Student: The target is a histidine kinase from the cyanobacterial group Oscillatoriales, possibly only one domain of it. The binder is a nanobody, a single antibody domain, numbered straight along the chain shown.
Target: MALILIVDDALISRTVIRKILKANAHQTVEATNGTEALEMIHLHQPDCILLDLLIPDPNGLEILKILQKQKSTIPVIVITADTQETARQKCLNFGAKAILYKPPKPEKLTTLIDQNILEKKETIL
Starting binder: QVQLVESGGGLVQAGGSLRLSCAASGSISGIGSAGWYRQAPGKQRELVAAILSSGRILYADSVKGRFTLSRDNAKNTVYLQMNSLKPEDTAVYYCNVYVSDSYWGQGTQVTVSS

Structure prediction before any mutation:
Amino acid sequence: MALILIVDDALISRTVIRKILKANAHQTVEATNGTEALEMIHLHQPDCILLDLLIPDPNGLEILKILQKQKSTIPVIVITADTQETARQKCLNFGAKAILYKPPKPEKLTTLIDQNILEKKETIL
Amino acid sequence: QVQLVESGGGLVQAGGSLRLSCAASGSISGIGSAGWYRQAPGKQRELVAAILSSGRILYADSVKGRFTLSRDNAKNTVYLQMNSLKPEDTAVYYCNVYVSDSYWGQGTQVTVSS
């Protein structure tokens, strides 16, 4: 069980992801833009962040840069409709743990989340 | 530099009310997001209520319907009205303000006797 922050401005996307996570006994909080995302990260200190790149400013890439500059240890998994390799490389260079393409496959999403939560616990301990 | 002044804690009987206030002073042009956390002995600190810069307000499930958060931007002050208090609400309550950095108050004790 973990607390997952979903960052996406699309209601349908958040609803799909929320249902997948709750079916796997995770708790969720949600943000619809980058400012709200940063505030929710501060308020909740989530175990993992699911981040859409195309959100109102600061956008997803800007959030990755901010978290990297802050030396955040919270794992970020990007969920995006953008299949370009250059976007993928930018996300990885800015510290994303993985990239999933919309719509995310439930088994792959939950596997990535569980793996990255385990790594976070080992770093903290 | 921002200083937070907390007030309003104390001892109250179950079913009673308290109002906490947190006034921010110093080099702050306004409260971004702000909230209250609480920590009982031997437990982890938990979010009680918060207001985001957008005005969206969040409550812990355990306090919904009993606690009300409000903000006076002119005074840079956040209030937590706590009604129908229960012994399990006993904790040290901490104010937190987030603008670009996080600022914390020293904490105020709330004790609810049965």
Which part of the target does the binder face?

Tutor: Mostly a helical patch: Thr35, Glu36, Glu39, Met40, His42, Leu43 and His44, with Glu30 and Ala31 on a neighbouring strand. It mixes acidic, greasy and histidine surface. Three binder loops, CDR1 to CDR3, do most of the touching. In the starting model, Ser33 (CDR1) rests on the target's Glu39. In CDR2, Ala50 sits on Leu43, Leu52 on Glu36, Glu39 and Leu43, and Leu58 on Met40; Ser53 hydrogen-bonds to Glu39, partly through its backbone, and Arg56 forms a salt bridge with Glu36. In CDR3, Asn96 hydrogen-bonds to His42, while Tyr98 covers Glu39 and His42. Framework Tyr37 hydrogen-bonds to the backbone of Leu43. Structures and outcomes here are all computed; no binding measurement supports them.

Student: Take the starting design as the reference. True or false: Ser33→Ile/Ser53→Arg changes predicted binding very little?

Tutor: False; predicted binding deteriorates badly, so the reference stays. Ser33 and Ser53 both sit at the target's Glu39, and the model offers no trustworthy placement for their replacements. Arg's positive charge should suit Glu39, so bulk in place of a small Ser is the likelier problem, though the pair can't be separated.

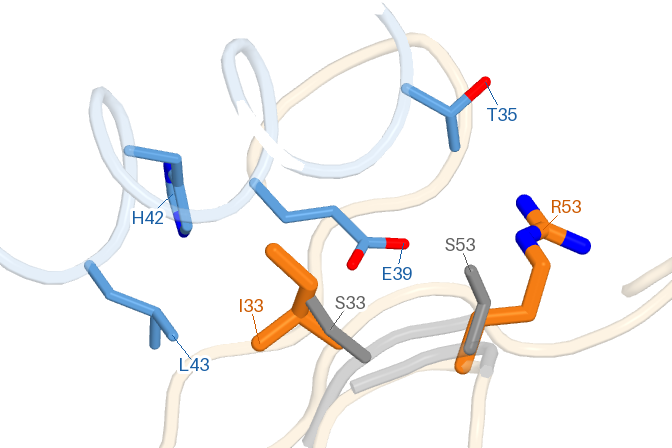
Ser33→Ile and Ser53→Arg near target residues Thr35, Glu39, His42 and Leu43; old side chains are gray, new ones orange and the target's blue. Throughout, dashed lines are the polar contacts of just the one model drawn; the description keeps to bonds found in a majority of the models.

Student: Where does the Ala50→Gln/Leu52→Gln variant land relative to the reference, by prediction?

Tutor: Far below it, so the reference is unchanged. Ala50 lies on the target's Leu43, and Leu52 spans Glu36, Glu39 and Leu43. With both changed, the modelled interface is no longer reliable. Two polar amides probably make poor substitutes for greasy side chains beside Leu43.

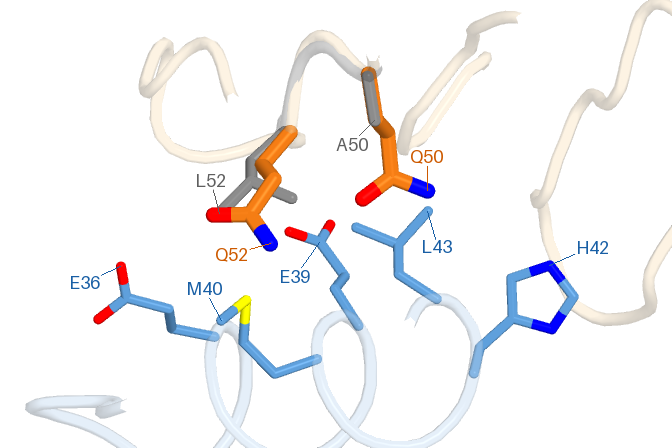
Ala50→Gln and Leu52→Gln, laid onto the earlier design's pose, near target residues Glu36, Glu39, Met40, His42 and Leu43.

Student: What happens to predicted affinity when Ser33→Ala/Asp101→Gly is introduced?

Tutor: It rises, by a plain margin, and this variant becomes the reference. Ala33 still rests on the target's Glu39, as Ser33 did. Position 101, in CDR3, has no steady contact before or after. The contacts therefore don't explain the gain, and neither substitution can claim it alone.

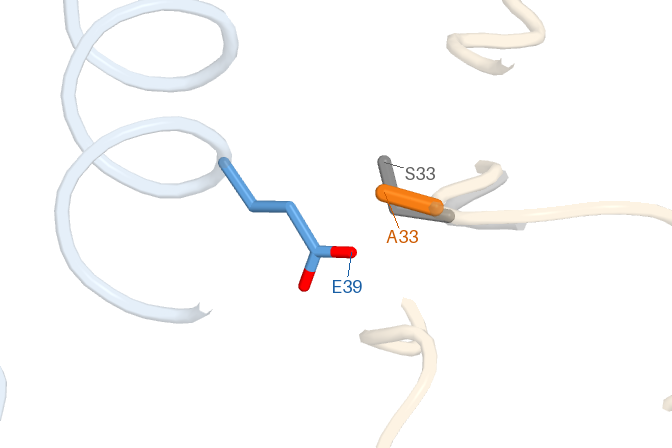
Ser33→Ala beside the target's Glu39.

Student: Now from Ala33 and Gly101. What does Leu52→Met/Leu58→Ile/Ser102→Asn do to predicted affinity?

Tutor: Lowers it sharply; the reference holds. Leu52 now covers the target's Glu36, Glu39 and Met40, Leu58 sits on Met40, and Ser102 only grazes His42. None of the three replacements can be placed with confidence. Met and Ile remain greasy, so side-chain shape may matter here, but the step doesn't show which change does the harm.

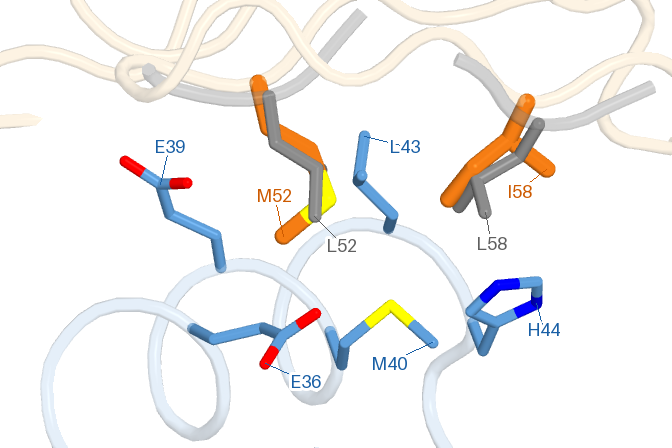
Leu52→Met and Leu58→Ile near target residues Glu36, Glu39, Met40, Leu43 and His44.

Student: I'm tempted to drop Ser53→Trp/Tyr98→Gln from the panel. Would that mean missing a better predicted binder?

Tutor: No, drop it; predicted binding falls steeply and the reference stays. Ser53 holds the target's Glu39 through hydrogen bonds, one from its backbone, while Tyr98 lies over Glu39 and His42. Neither contact set can be confirmed in the variant. A bulky Trp in place of Ser plausibly disturbs that close approach, although the loss of Tyr98's ring arrives in the same step.

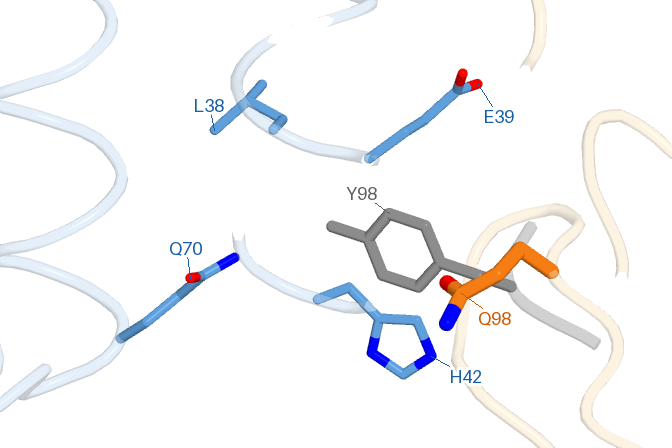
Tyr98→Gln, laid onto the earlier design's pose, near target residues Leu38, Glu39, His42 and Gln70.

Student: True or false: Arg56→Lys/Ser102→Asn leaves predicted binding about where it is?

Tutor: False; predicted binding gets worse, though less drastically than in the other losing steps so far. The reference stays. Arg56 has a salt bridge with the target's Glu36 and a side-chain hydrogen bond to the backbone of Glu30. Lys56 keeps the first and loses the second, and Leu52 also leaves Glu36. Asn102 gains packing on His42, apparently too little to compensate. Lys matches Arg's charge but has fewer hydrogen-bonding groups, a likely part of the cost.

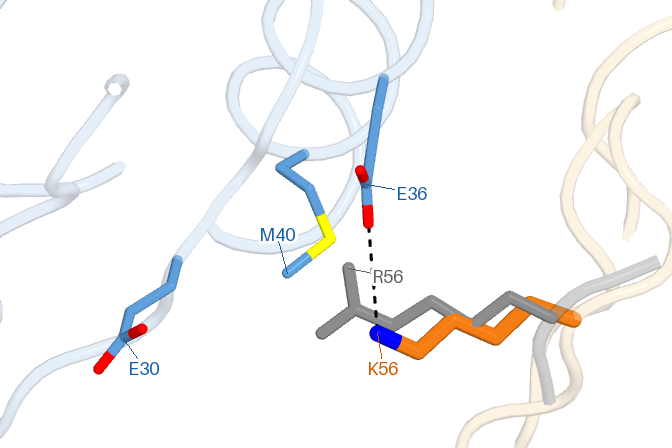
Arg56→Lys near target residues Glu30, Glu36 and Met40.

Student: Where does the Ala50→Asp/Ser53→Asp variant land against the reference, as predicted?

Tutor: Far below, and it isn't carried forward. Ala50 touches the target's Leu43 and Ser53 bonds to Glu39; the variant has no dependable pose to compare. An Asp at 53 would bring negative charge to an already negative Glu39, so repulsion is a reasonable inference. Asp50 may contribute too.

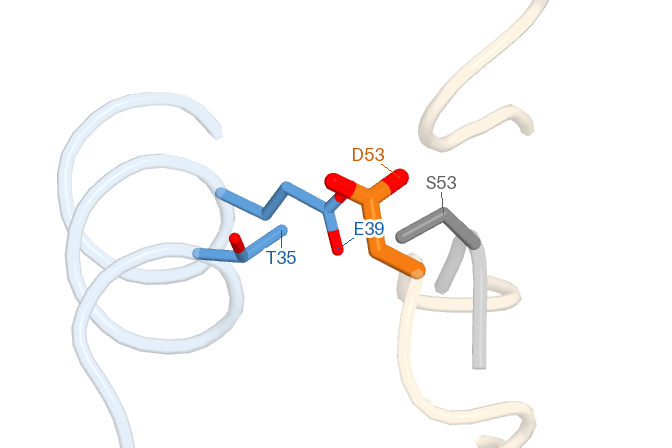
Ser53→Asp, laid onto the earlier design's pose, near target residues Thr35 and Glu39.

Student: What happens to predicted affinity with Ala50→Tyr/Leu52→Val?

Tutor: It falls a long way; the reference is kept. Ala50's contact with the target's Leu43 and Leu52's with Glu36, Glu39 and Met40 can't be traced in the new model. Val is shorter than Leu and may not fill the same space. Tyr is far larger than Ala, but this step can't say whether that hurts.

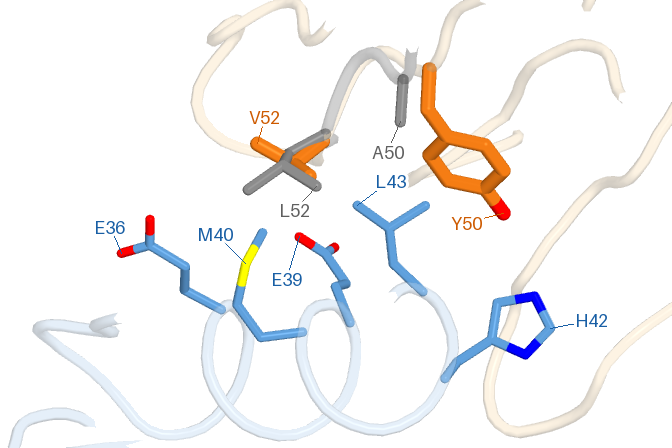
Ala50→Tyr and Leu52→Val near target residues Glu36, Glu39, Met40, His42 and Leu43.

Student: What does Ala33→Arg/Ala50→Tyr/Leu52→Ile do to the binder's predicted affinity?

Tutor: Cuts it heavily, so the reference remains. Ala33 sits on the target's Glu39, Ala50 on Leu43, and Leu52 across Glu36, Glu39 and Met40. All three replacements lack a credible pose. Arg33 could in principle attract Glu39, yet that doesn't rescue the combination. Ile is as greasy as Leu but branches differently, so shape at 52 is one suspect among three.

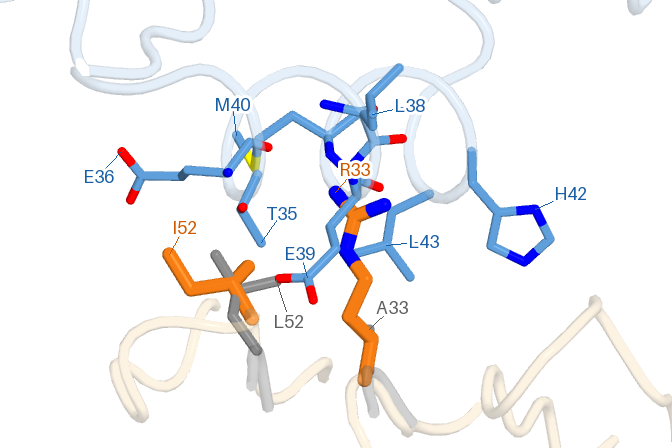
Ala33→Arg and Leu52→Ile, laid onto the earlier design's pose, near target residues Thr35, Glu36, Leu38, Glu39, Met40, His42 and Leu43.

Student: Suppose I drop Gly32→Leu/Leu58→Ile/Ser102→His from the panel. Would I miss a better predicted binder?

Tutor: No; its predicted binding is much weaker, and the reference stands. Gly32 and Ser102 make only marginal contact, with the target's Glu39 and His42 respectively, while Leu58 rests properly on Met40. No replacement settles convincingly. Leu32 puts a sizeable side chain where Gly has none, which may crowd the loop, but the other two changes remain possible causes.

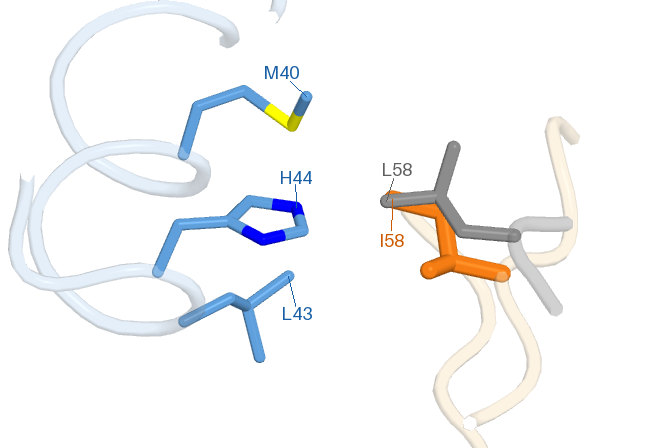
Leu58→Ile near target residues Met40, Leu43 and His44.

Student: True or false: Leu52→Phe/Leu58→Val makes little difference to predicted binding?

Tutor: False; predicted binding drops severely. The reference is unchanged. Leu52 covers the target's Glu36, Glu39 and Met40, and Leu58 meets Met40, but the variant's interface can't be modelled with confidence. Both newcomers are greasy, so hydrophobic character alone seems insufficient; size or shape probably counts.

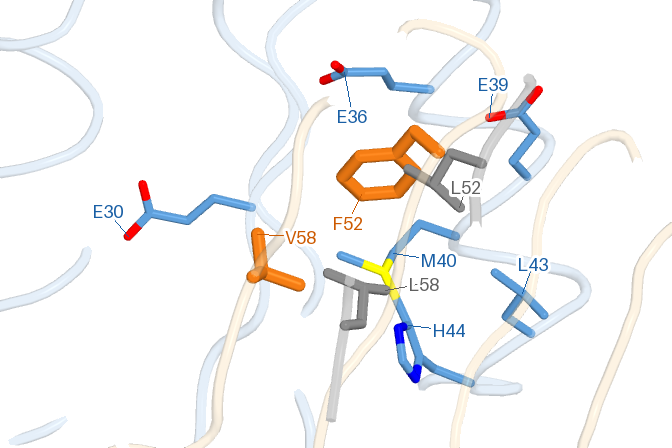
Leu52→Phe and Leu58→Val near target residues Glu30, Glu36, Glu39, Met40, Leu43 and His44.

Student: Where does Ala33→Ile/Leu52→Asn put the design relative to the reference, by prediction?

Tutor: Well below it, so nothing is carried forward. Ala33 meets the target's Glu39, and Leu52 spreads over Glu36, Glu39 and Met40; their successors have no reliable placement. Asn is smaller and more polar than Leu, a likely handicap against Met40. Ile33 can't be cleared or blamed separately.

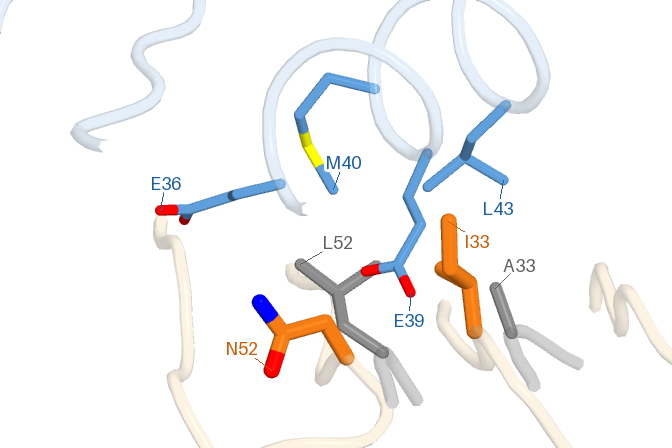
Ala33→Ile and Leu52→Asn near target residues Glu36, Glu39, Met40 and Leu43.

Student: What happens to predicted affinity when Ala33→Trp/Leu58→Asp goes in?

Tutor: It rises by a large margin, and this variant is the new reference. Ala33 touches only the target's Glu39; Trp33 covers Glu39, His42 and Leu43. Asp58 gives up Met40 but packs on and hydrogen-bonds to His44. Nearby, Leu47 reaches His44 and Arg56 reaches Met40, while Tyr98 loses Glu39 and His42. Trp's broad aromatic surface plausibly helps, but credit belongs to the pair.

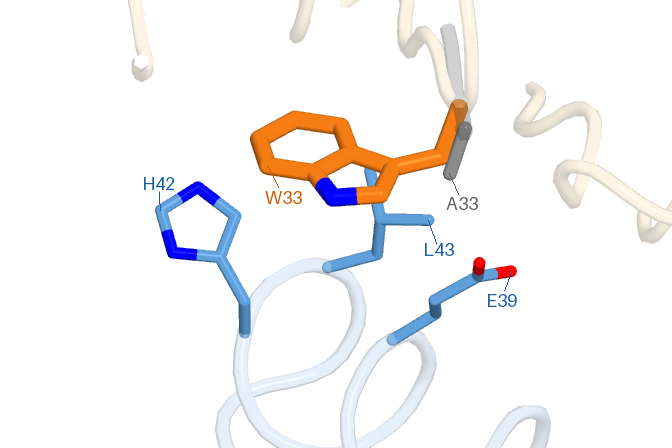
Ala33→Trp near target residues Glu39, His42 and Leu43.

Student: With Trp33, Asp58 and Gly101 in the reference, what does Leu52→Trp/Ser102→Arg do to predicted affinity?

Tutor: Lowers it greatly; the reference stays. Leu52 now rests on the target's Glu36 and Met40, and Ser102 still only skims His42. The variant gives no interface worth trusting. Trp is much larger than Leu and probably overfills the space at 52, though Arg102 may share the blame.

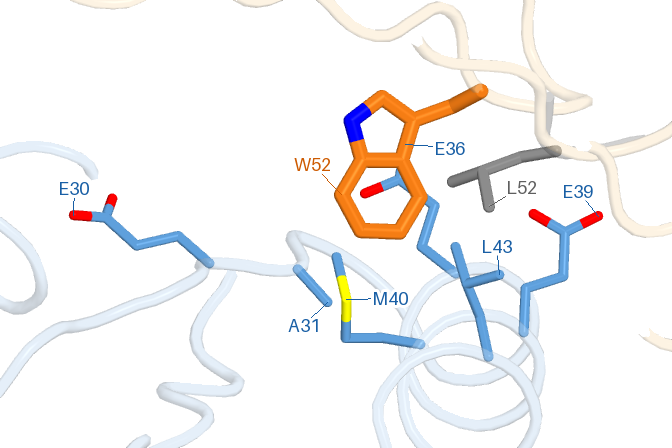
Leu52→Trp near target residues Glu30, Ala31, Glu36, Glu39, Met40 and Leu43.

Student: I could drop Trp33→Ser/Asp58→Ile. Would that lose a better predicted binder?

Tutor: No, drop it; predicted binding is far weaker, and the reference holds. Here the new contacts are readable. Ser33 keeps the target's Glu39 but gives up His42 and Leu43. Ile58 returns to Met40, losing His44. Leu47 also leaves His44, and Arg56 leaves Met40. Leu52 gains Glu39, Asn96 packs on His42 and Tyr98 on Leu38, without making up the difference. Small Ser can't offer Trp's surface, a probable reason, though Ile58 changes alongside it.

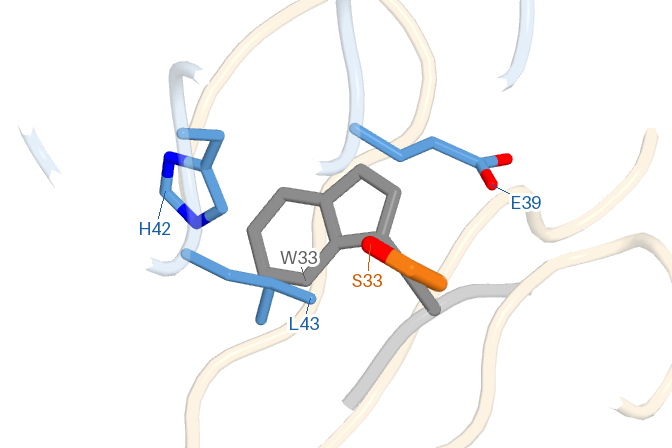
Trp33→Ser near target residues Glu39, His42 and Leu43.

Student: True or false: Ala50→Tyr/Asn96→Leu/Tyr98→Asn barely alters predicted binding?

Tutor: False; predicted binding improves plainly, and the reference moves to this variant. Ala50 meets only the target's Leu43, whereas Tyr50 packs on Leu43 and His44 and hydrogen-bonds to His44. Leu47 adds Leu43. In exchange, Asp58 loses its His44 contacts and Leu96 loses Asn96's hydrogen bond to His42. Position 98 has no steady contact either way. Tyr50's larger aromatic side chain likely contributes, but the three changes aren't tested apart.

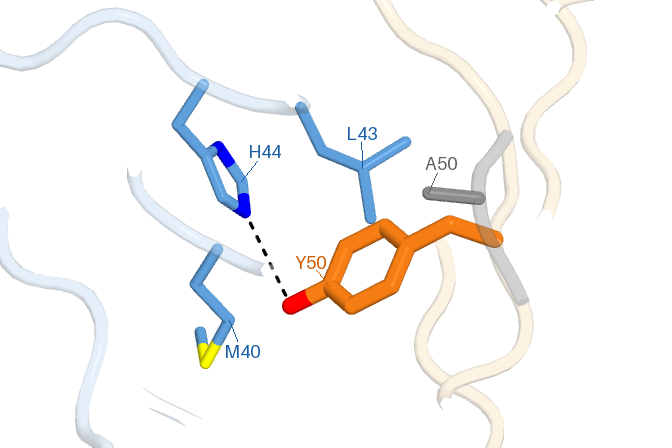
Ala50→Tyr near target residues Met40, Leu43 and His44.

Student: Where does Tyr50→Asp/Leu52→Ile land against this reference, as predicted?

Tutor: Far below it, so the reference stays. Tyr50 engages the target's Leu43 and His44, and Leu52 covers Glu36 and Met40. The variant's pose is too uncertain to show what survives. Asp is small and charged, so it likely makes a poor partner for Leu43, with Ile52 a second possible cause.

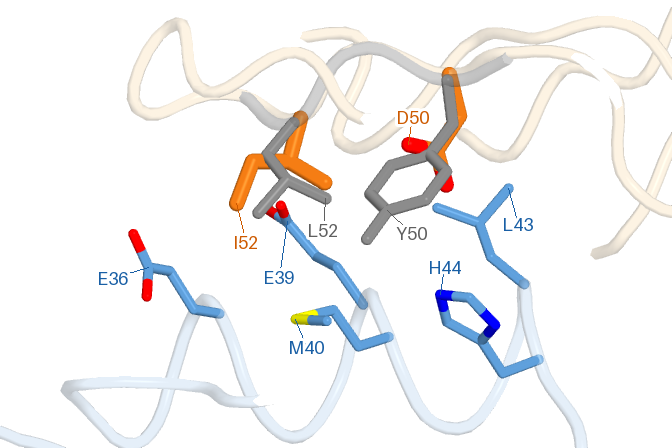
Tyr50→Asp and Leu52→Ile, laid onto the earlier design's pose, near target residues Glu36, Glu39, Met40, Leu43 and His44.

Student: What happens to predicted affinity with Gly35→Asp/Arg56→Lys?

Tutor: It falls drastically, and the reference is retained. Gly35 only brushes the target's Leu43. Arg56 bonds to the backbone of Glu30, pairs with Glu36 and packs on Met40. None of this can be followed reliably in the variant. Asp35 places charge near greasy Leu43, a plausible fault, while Lys56 may add its own cost.

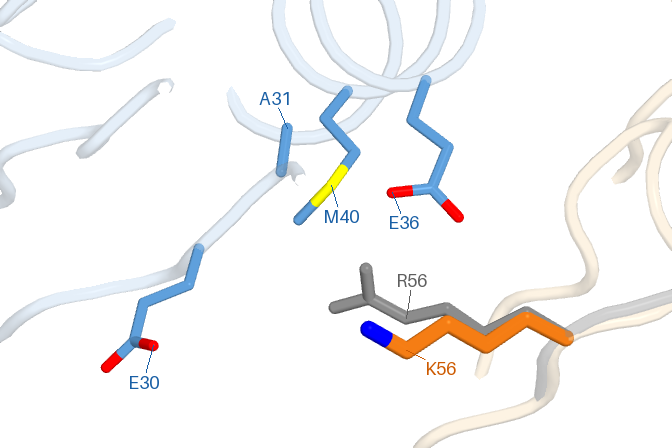
Arg56→Lys, laid onto the earlier design's pose, near target residues Glu30, Ala31, Glu36 and Met40.

Student: So which design is best overall?

Tutor: The current reference, predicted to bind far better than the start. It carries Trp33, Tyr50, Asp58, Leu96, Asn98 and Gly101.
Final binder: QVQLVESGGGLVQAGGSLRLSCAASGSISGIGWAGWYRQAPGKQRELVAYILSSGRIDYADSVKGRFTLSRDNAKNTVYLQMNSLKPEDTAVYYCLVNVSGSYWGQGTQVTVSS

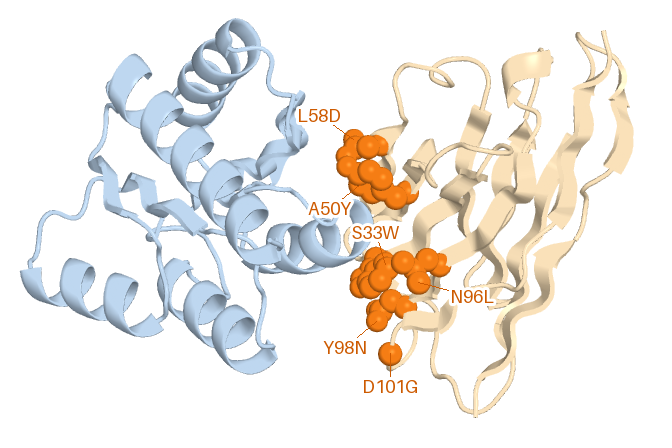
The whole final complex, with the target pale blue, the binder pale orange and the side chains that differ from the start shown as orange spheres.

Student: What does this target want from a binder?

Tutor: The predictions favor a broad aromatic at 33, where Trp covers Glu39, His42 and Leu43. Ser and Ala touch less, and the Ile and Arg variants fail, always with partner changes. At 50 they favor Tyr against Leu43 and His44, but only in the background with Trp33 and Asp58; both earlier Tyr50 variants, which also alter Leu52, do badly. Gln and Asp at 50 fare poorly too.

Keep Leu52. Every replacement tried, whether polar, greasy or aromatic, accompanies a large predicted loss, though never alone. Keep Ser53 small and uncharged beside Glu39; Arg, Trp and Asp all appear in losing combinations. Keep Arg56 for Glu36 and the Glu30 backbone, since Lys is in two losing pairs. Tyr37 and Leu47 support the Leu43 region and are never varied.

At 58, Asp arrives with the large Trp33 gain, but its His44 contacts later disappear, so its own value is unsettled. Positions 96, 98 and 101 lack steady contacts in the final model, and their changes can't be credited individually. Avoid adding bulk at Gly32 or charge at Gly35, with the caution that each is tried only once, and in company.